The target is a hemerythrin-like domain-containing protein from Mycobacteriaceae, possibly a single domain of the full protein. The binding site spans several of its helices and the loop at its N-terminus, and the binder is an 82-residue, three-helix minibinder. Every structure and binding outcome here is a computational prediction, not a measurement.

Target sequence: MVETFVHSTDDVVEFLRGQHNQIKDMFDDVVHASGSPARERAFVELRQLLAVHETAEEMVVHPRARRDIDGGDIIVDARLLEEHEAKEQLAALEDMDIDSQEFMDALIVFKATVVDHAEREETPRSSTGSSATSPQMS

Starting binder: DDELEDAIEESLLELLKLLQKMLEKIQSGGSDSEAFEKAFREFRKKMREVAEEFKDDEEFRDFILRGIDFFDFFFRPIFRRR

Co-folded model of the target and the binder:
Amino acid sequence: MVETFVHSTDDVVEFLRGQHNQIKDMFDDVVHASGSPARERAFVELRQLLAVHETAEEMVVHPRARRDIDGGDIIVDARLLEEHEAKEQLAALEDMDIDSQEFMDALIVFKATVVDHAEREETPRSSTGSSATSPQMS
Amino acid sequence: DDELEDAIEESLLELLKLLQKMLEKIQSGGSDSEAFEKAFREFRKKMREVAEEFKDDEEFRDFILRGIDFFDFFFRPIFRRR
């Protein structure tokens, strides 16, 4: 089912929305892992999914939003700042003891950052934006 | 102009197919660094080819190059632990 080729950028947007539940589940896997090796593996897998997910947004969703949505540059710039914050939080988590309360507290904050970001990515993306009148083209 | 947009979209779809292959490895629990490293190198190589192909569209080229940097950041610690 996910082996089929992506046929359009609209397919990617729907795919990315489906990944938001997977991301939430993977955070739960880190929280509930039985022991340090299992938690590290779950955390590596979460990082890998986030990297792929965010790369796809930058490559597909953000250029379309800049082009097709009125005020899209401002919206995308805000999303990029959120990604920068998430990257800093992730780097901090990597320096923590994965069995510590400090890690768990920071992980909860990181989850909130990622989930709020994902919800903002869904909200501005309602359509290609475009029964609007064209700019002048002579 | 429309021809350029179509070419960009085709290149983006090819990149997304490679990302989909990487996601399949994550979802199957196969995050072995050797297999993932190969998929990573294939994707990174393709991104550089797209950036070169569209070097005259500075906004698109810059988005692709920023994507490479973002991708390298997230996957760098995996290779360091080896």

Each step applies a pair of binder edits to the best design so far and is judged against it, so neither edit is tested alone.

## Step 1: E5A and F73H

Binder E5, in helix 1, grazes target R67, while F73, in helix 3, packs against target K87. Is the E5A/F73H variant predicted to be a stronger binder?

Result: No, it is predicted to be weaker. The model cannot place it confidently, so the cause is unclear.

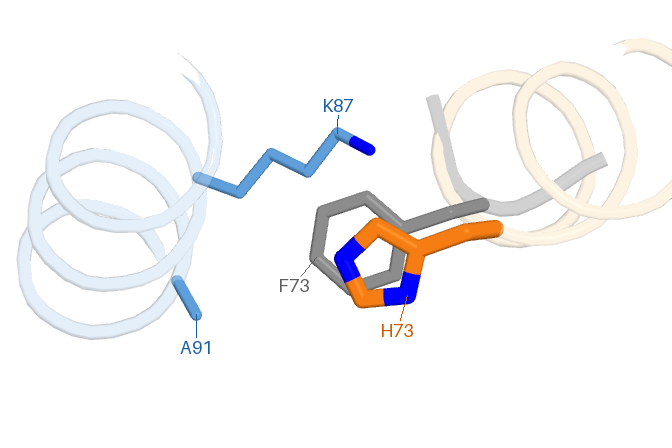
F73H beside target K87 and A91, with the old side chain gray, the new one orange and target residues blue. Only one of the repeated predictions is pictured each time, with dashes for its possible hydrogen bonds; the text goes by what most predictions agree on, which may be fewer bonds.

## Step 2: E9F and F63L

Binder E9, in helix 1, rests on target T9, and F63, in helix 3, lies against target P63 and R66. Is this variant expected to outperform the best design so far?

Result: No, it is expected to underperform. Both new side chains are hydrophobic, but no dependable pose shows how they sit.

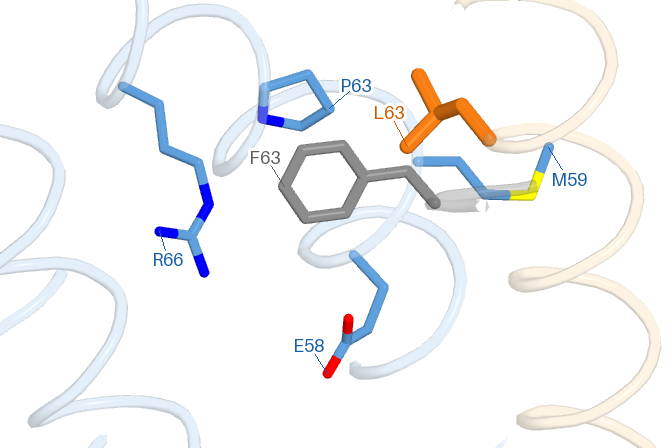
F63L near target E58, M59, P63 and R66.

## Step 3: Q20N and I26L

In binder helix 1, Q20 skims the target's N-terminal loop and I26 packs against target Q48. What is the call on these edits: keep, cut or indifferent?

Result: Cut; predicted binding worsens. Both are conservative swaps, and the uncertain pose offers no explanation.

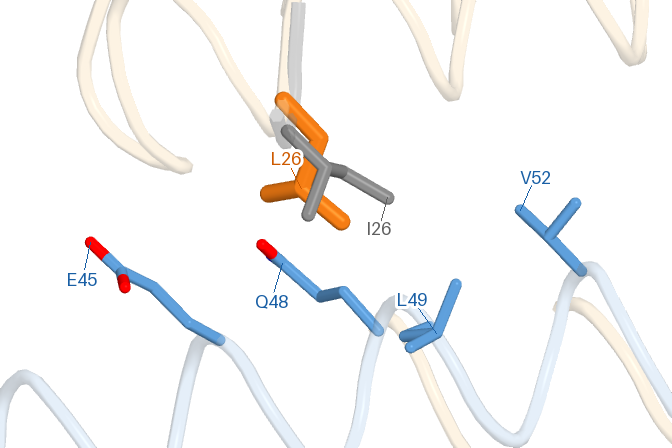
I26L among target E45, Q48, L49 and V52.

## Step 4: E9H and R66Y

Binder E9 touches target T9, and binder R66, in helix 3, only brushes target E58. Do these edits give stronger modelled binding?

Result: No, modelled binding is weaker. Two charges give way to rings, but their contacts cannot be read reliably.

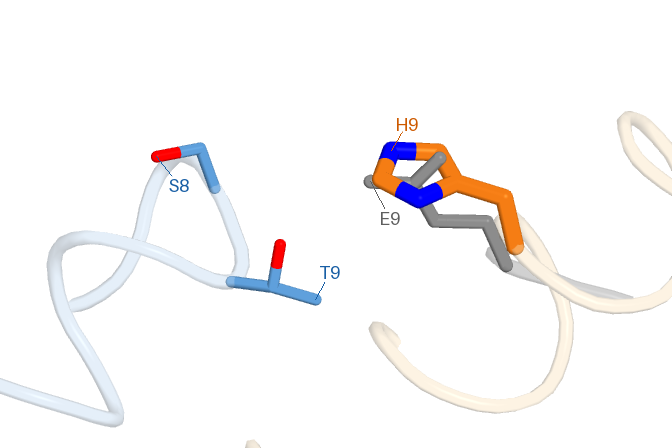
E9H beside target S8 and T9.

## Step 5: F36G and F73Y

Binder F36, in helix 2, leans on target Q48, and F73 on target K87. Does this variant outperform the best design so far in the predictions?

Result: No, it underperforms, with no trustworthy pose. Glycine tends to destabilize helices, which may contribute.

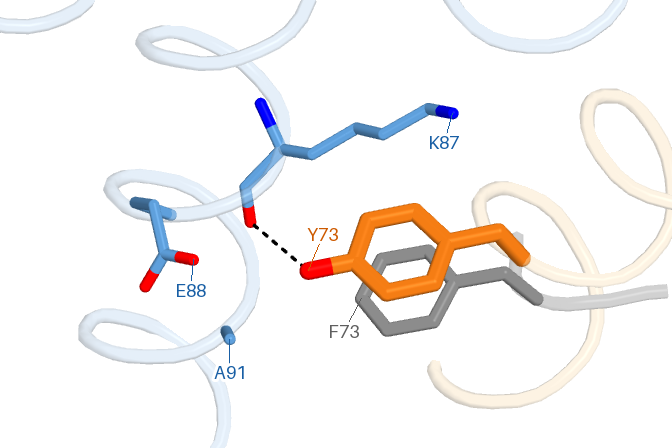
F73Y near target K87, E88 and A91.

## Step 6: L13A and Q20R

Binder L13, in helix 1, packs against target V6, H7 and S8, and Q20 lightly touches the same loop. Keep, cut or indifferent?

Result: Indifferent; predicted binding is about flat. The placement is too uncertain to interpret, and the starting design stays in the lead.

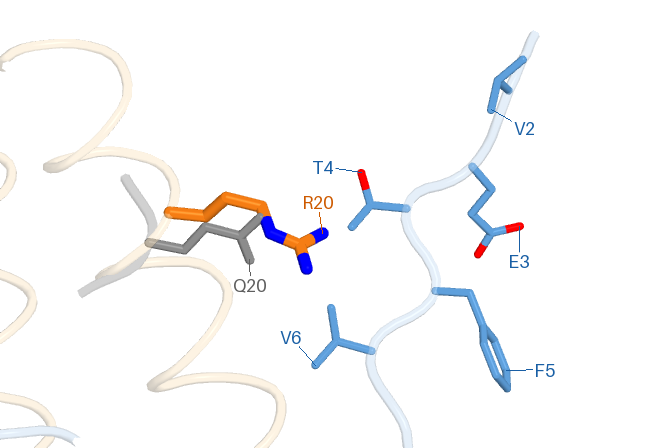
Q20R alongside target loop residues V2 through V6.

## Step 7: L23F and F74W

Binder L23, in helix 1, contacts target F15 and V52, while F74, in helix 3, contacts target A51 and L90. Is this variant predicted to bind more strongly?

Result: Yes, it is predicted to be stronger, and both edits carry forward. F23 keeps the old contacts and adds target Q19, L49 and H53. W74 holds on to target A51 and L90, reaches K87, and hydrogen-bonds through its own backbone to target R47. The larger aromatic side chains probably fill space that was left open.

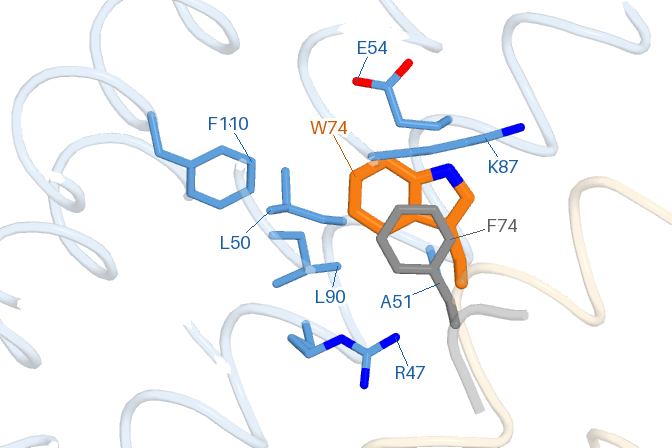
F74W among target R47, L50, A51, E54, K87, L90 and F110.

## Step 8: L12E and F63Q

Binder L12, in helix 1, packs against target M59, and F63 now covers target E58, M59 and P63. Is this variant expected to outperform the best design so far?

Result: Yes, it is expected to outperform, so both edits stay. The binder shifts, and E12 touches target V60 and forms salt bridges with target R64 and R67. Q63 still meets target P63 and hydrogen-bonds to the backbone of target M59. Polar side chains plausibly suit this charged border of a hydrophobic patch.

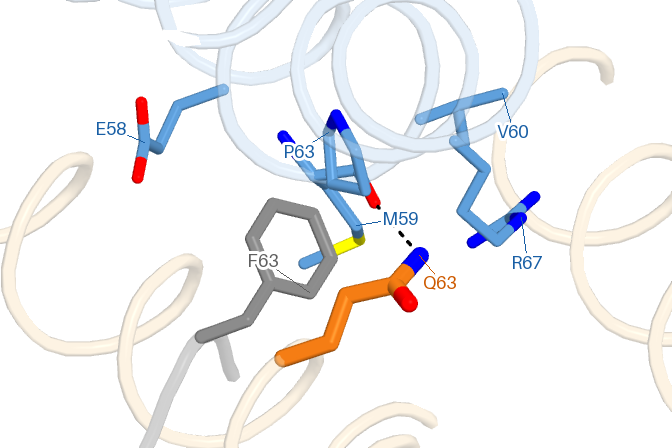
F63Q near target E58, M59, V60, P63 and R67.

## Step 9: L15R and R82P

Binder L15, in helix 1, lies on target M59, while the terminal R82 has no lasting target contact. Should these edits be kept or cut, or do they make no difference?

Result: Cut; computed binding worsens. R15 trades the packing for a hydrogen bond to the backbone of target M59, and P82 makes no stable contact either. Losing leucine's fit against the methionine may be the cost.

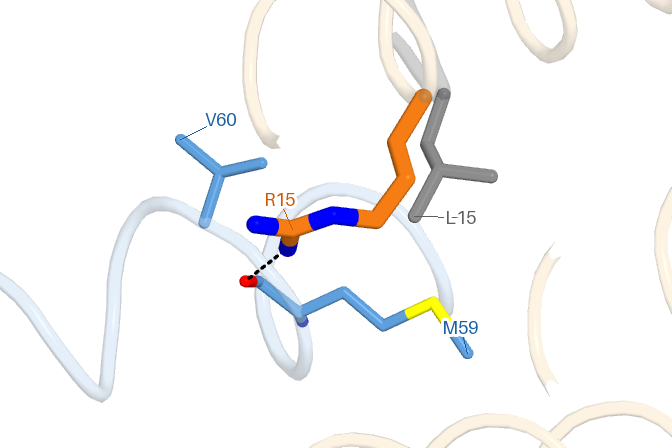
L15R beside target M59 and V60.

## Step 10: E12R and L13M

Binder E12 touches target V60 and pairs with target R64 and R67, while L13 contacts target V6. Is this variant a stronger binder in the model?

Result: No, it is predicted to bind about as well, and is not adopted. In a shifted pose, R12 hydrogen-bonds to the backbone of target M59 but sits near the like charge of target R67. M13 spreads across target V6, H7 and S8. Either gains offset losses, or the salt bridges matter less than they appear to.

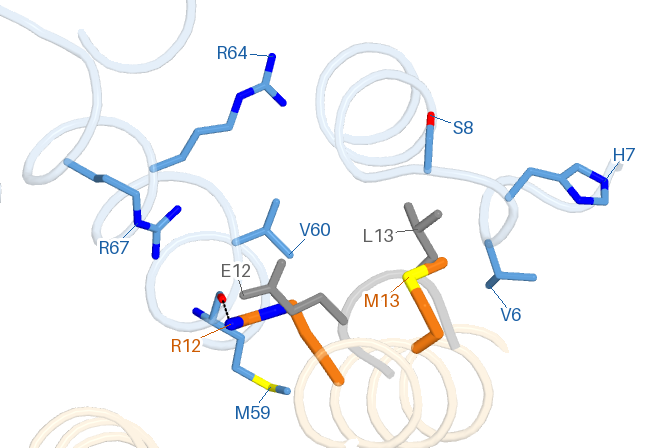
E12R and L13M with target V6, H7, S8, M59, V60, R64 and R67.

## Step 11: L16V and F36Y

Binder L16, in helix 1, nestles among target V6, F15, A56 and V60, and F36 rests on target Q48. Does the model have this variant outperforming the best design so far?

Result: No, it is predicted to underperform. Y36 still meets target Q48. V16 keeps target V6 and F15 and picks up V12, but loses A56 and V60. Valine may be too short to span this hydrophobic groove.

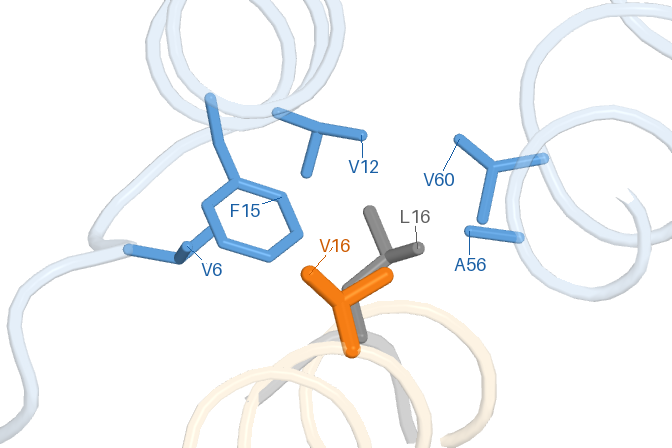
L16V among target V6, V12, F15, A56 and V60.

## Step 12: F70V and F75M

In binder helix 3, F70 lies across target E54 and E58, and F75 against target Q48 and A51. What is the call: keep, cut or indifferent?

Result: Keep; predicted binding improves. V70 and M75 retain the same partners while the binder repositions. Binder R66 gains a salt bridge to target E58, F73 reaches target L90 and W74 reaches target F110, although E12 loses its bridge to target R67. Less bulk may let helix 3 settle more snugly.

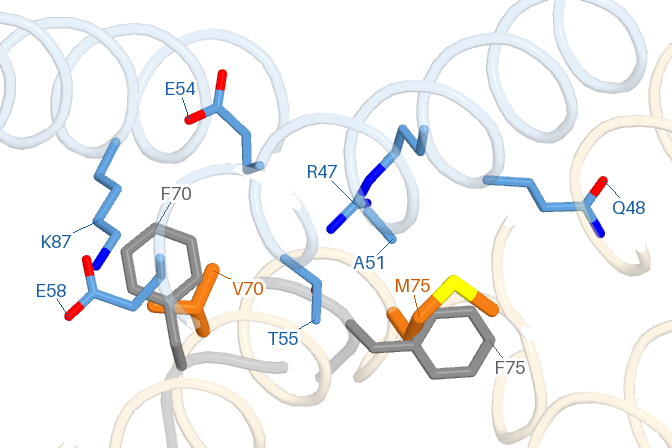
F70V and F75M with target R47, Q48, A51, E54, T55, E58 and K87.

## Step 13: L15M and L19M

In binder helix 1, L15 contacts target M59, and L19 sits on target V52, T55 and A56. Is this variant expected to be a stronger binder?

Result: No, it is expected to be weaker. Both methionines preserve those contacts, and M19 adds target M59, so the contacts do not explain the drop. Ordering two more flexible side chains could carry a penalty.

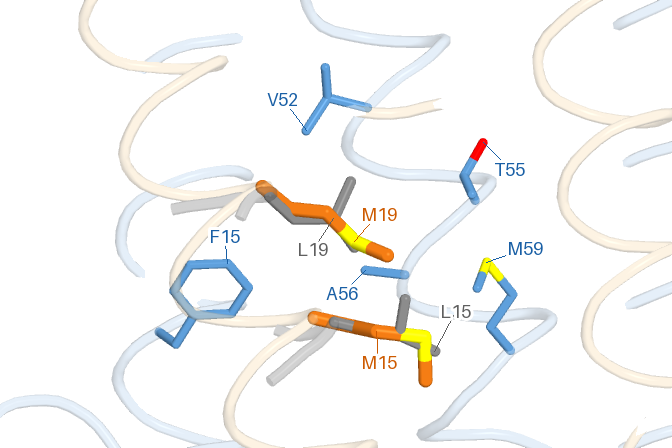
L19M and L15M against target F15, V52, T55, A56 and M59.

## Step 14: L16V and R66Q

Binder L16 now touches target V6 and V60, and binder R66 forms a salt bridge with target E58. Is this variant predicted to outperform the best design so far?

Result: No, it is predicted to underperform. V16 exchanges its partners for target V12, and neutral Q66 hardly reaches target E58. Either loss could matter, though this second setback with L16V suggests that leucine's reach is useful.

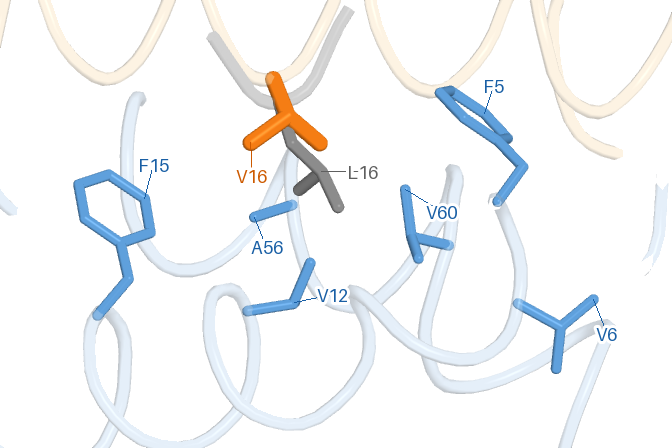
L16V near target F5, V6, V12, F15, A56 and V60.

## Step 15: L19H and I78V

Binder L19 covers target V52, T55 and A56, while I78, in helix 3, packs against target V44 and R47. Keep, cut or indifferent?

Result: Cut; modelled binding worsens. H19 packs against target F15, V52 and A56 and hydrogen-bonds to target Q19 and the V52 backbone. V78 only grazes the target, and binder W74 loses its hydrogen bond to target R47. The new bonds may not repay burying a polar ring and loosening helix 3.

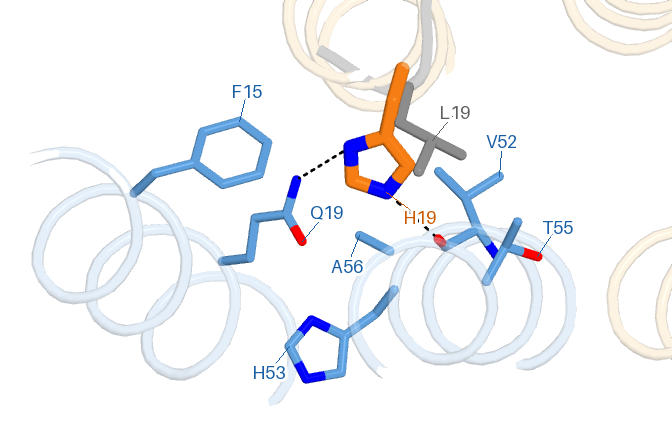
L19H among target F15, Q19, V52, H53, T55 and A56.

## Step 16: K17Q and Q20E

In binder helix 1, K17 has no persistent target contact at this stage, and Q20 rests on target F15. Do these edits make a stronger binder in the predictions?

Result: Yes, stronger, and both are retained. Q17 and E20 each hydrogen-bond to the backbone of target V6, and E20 packs against target F5, V6 and F15. A loop often leaves backbone groups free to bond, so these side chains probably help hold it against the binder.

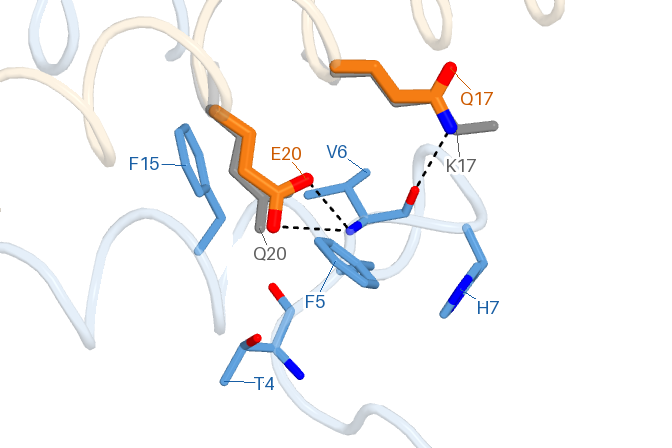
Q20E and K17Q beside target T4, F5, V6, H7 and F15.

## Step 17: F36M and G67A

Binder F36 packs against target Q48, while G67, in helix 3, scarcely touches target T55, E58 and M59. Is this variant expected to outperform the best design so far?

Result: Yes, it is expected to outperform, and both edits are kept. M36 only brushes target Q48, which binder F40 now contacts. A67 packs against target M59, as does binder L16, while binder F43 loses that contact. Alanine's methyl group may both fill a gap and steady the helix.

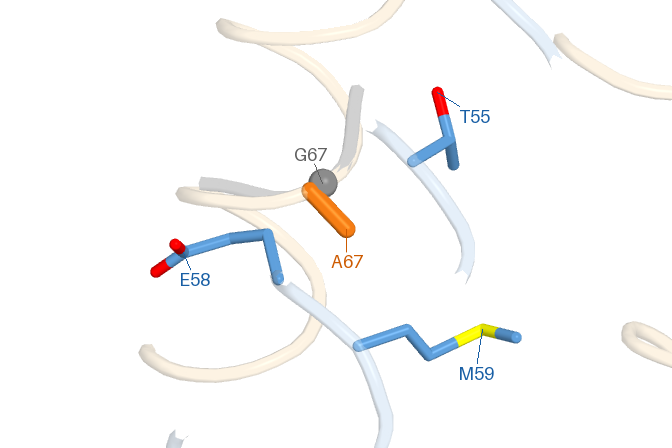
G67A near target T55, E58 and M59.

## What the target wants

The best design overall comes from step 17 and carries L12E, K17Q, Q20E, L23F, F36M, F63Q, G67A, F70V, F74W and F75M. It is predicted to bind far better than the start, with a confidently modelled interface.

Final binder: DDELEDAIEESELELLQLLEKMFEKIQSGGSDSEAMEKAFREFRKKMREVAEEFKDDEEFRDQILRAIDVFDFWMRPIFRRR

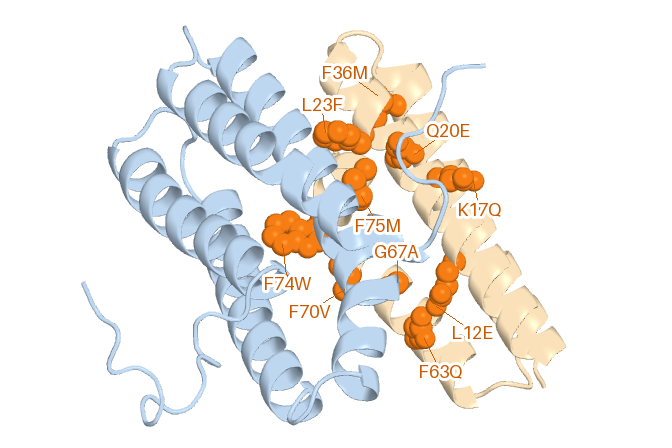
The final complex, with the target pale blue, the binder pale orange and side chains that differ from the start as orange spheres.

The predictions favor an interface carried by binder helices 1 and 3, though paired edits leave individual contributions uncertain. Leucines at binder positions 15, 16 and 19 cover the largely hydrophobic surface around target V52, A56, M59 and V60. Large aromatics suit position 23, near target F15 and L49, and position 74, near target L50, L90 and F110, with F73 and I78 packing nearby. Less bulk is favored at V70 and M75, and a small methyl group at A67, against target M59.

Around this core, the predictions favor polar side chains with specific partners: binder Q17 and E20 for the backbone of the target's loop, Q63 for the backbone of target M59, and binder R66 for target E58. The case for acidic E12 is weaker, since its salt bridges do not persist in the final model.

The changes to avoid, judging from the predicted setbacks, are shortening binder L16 or I78, removing the charge of binder R66, and replacing L15 or L19 with polar or more flexible side chains, even when they add contacts.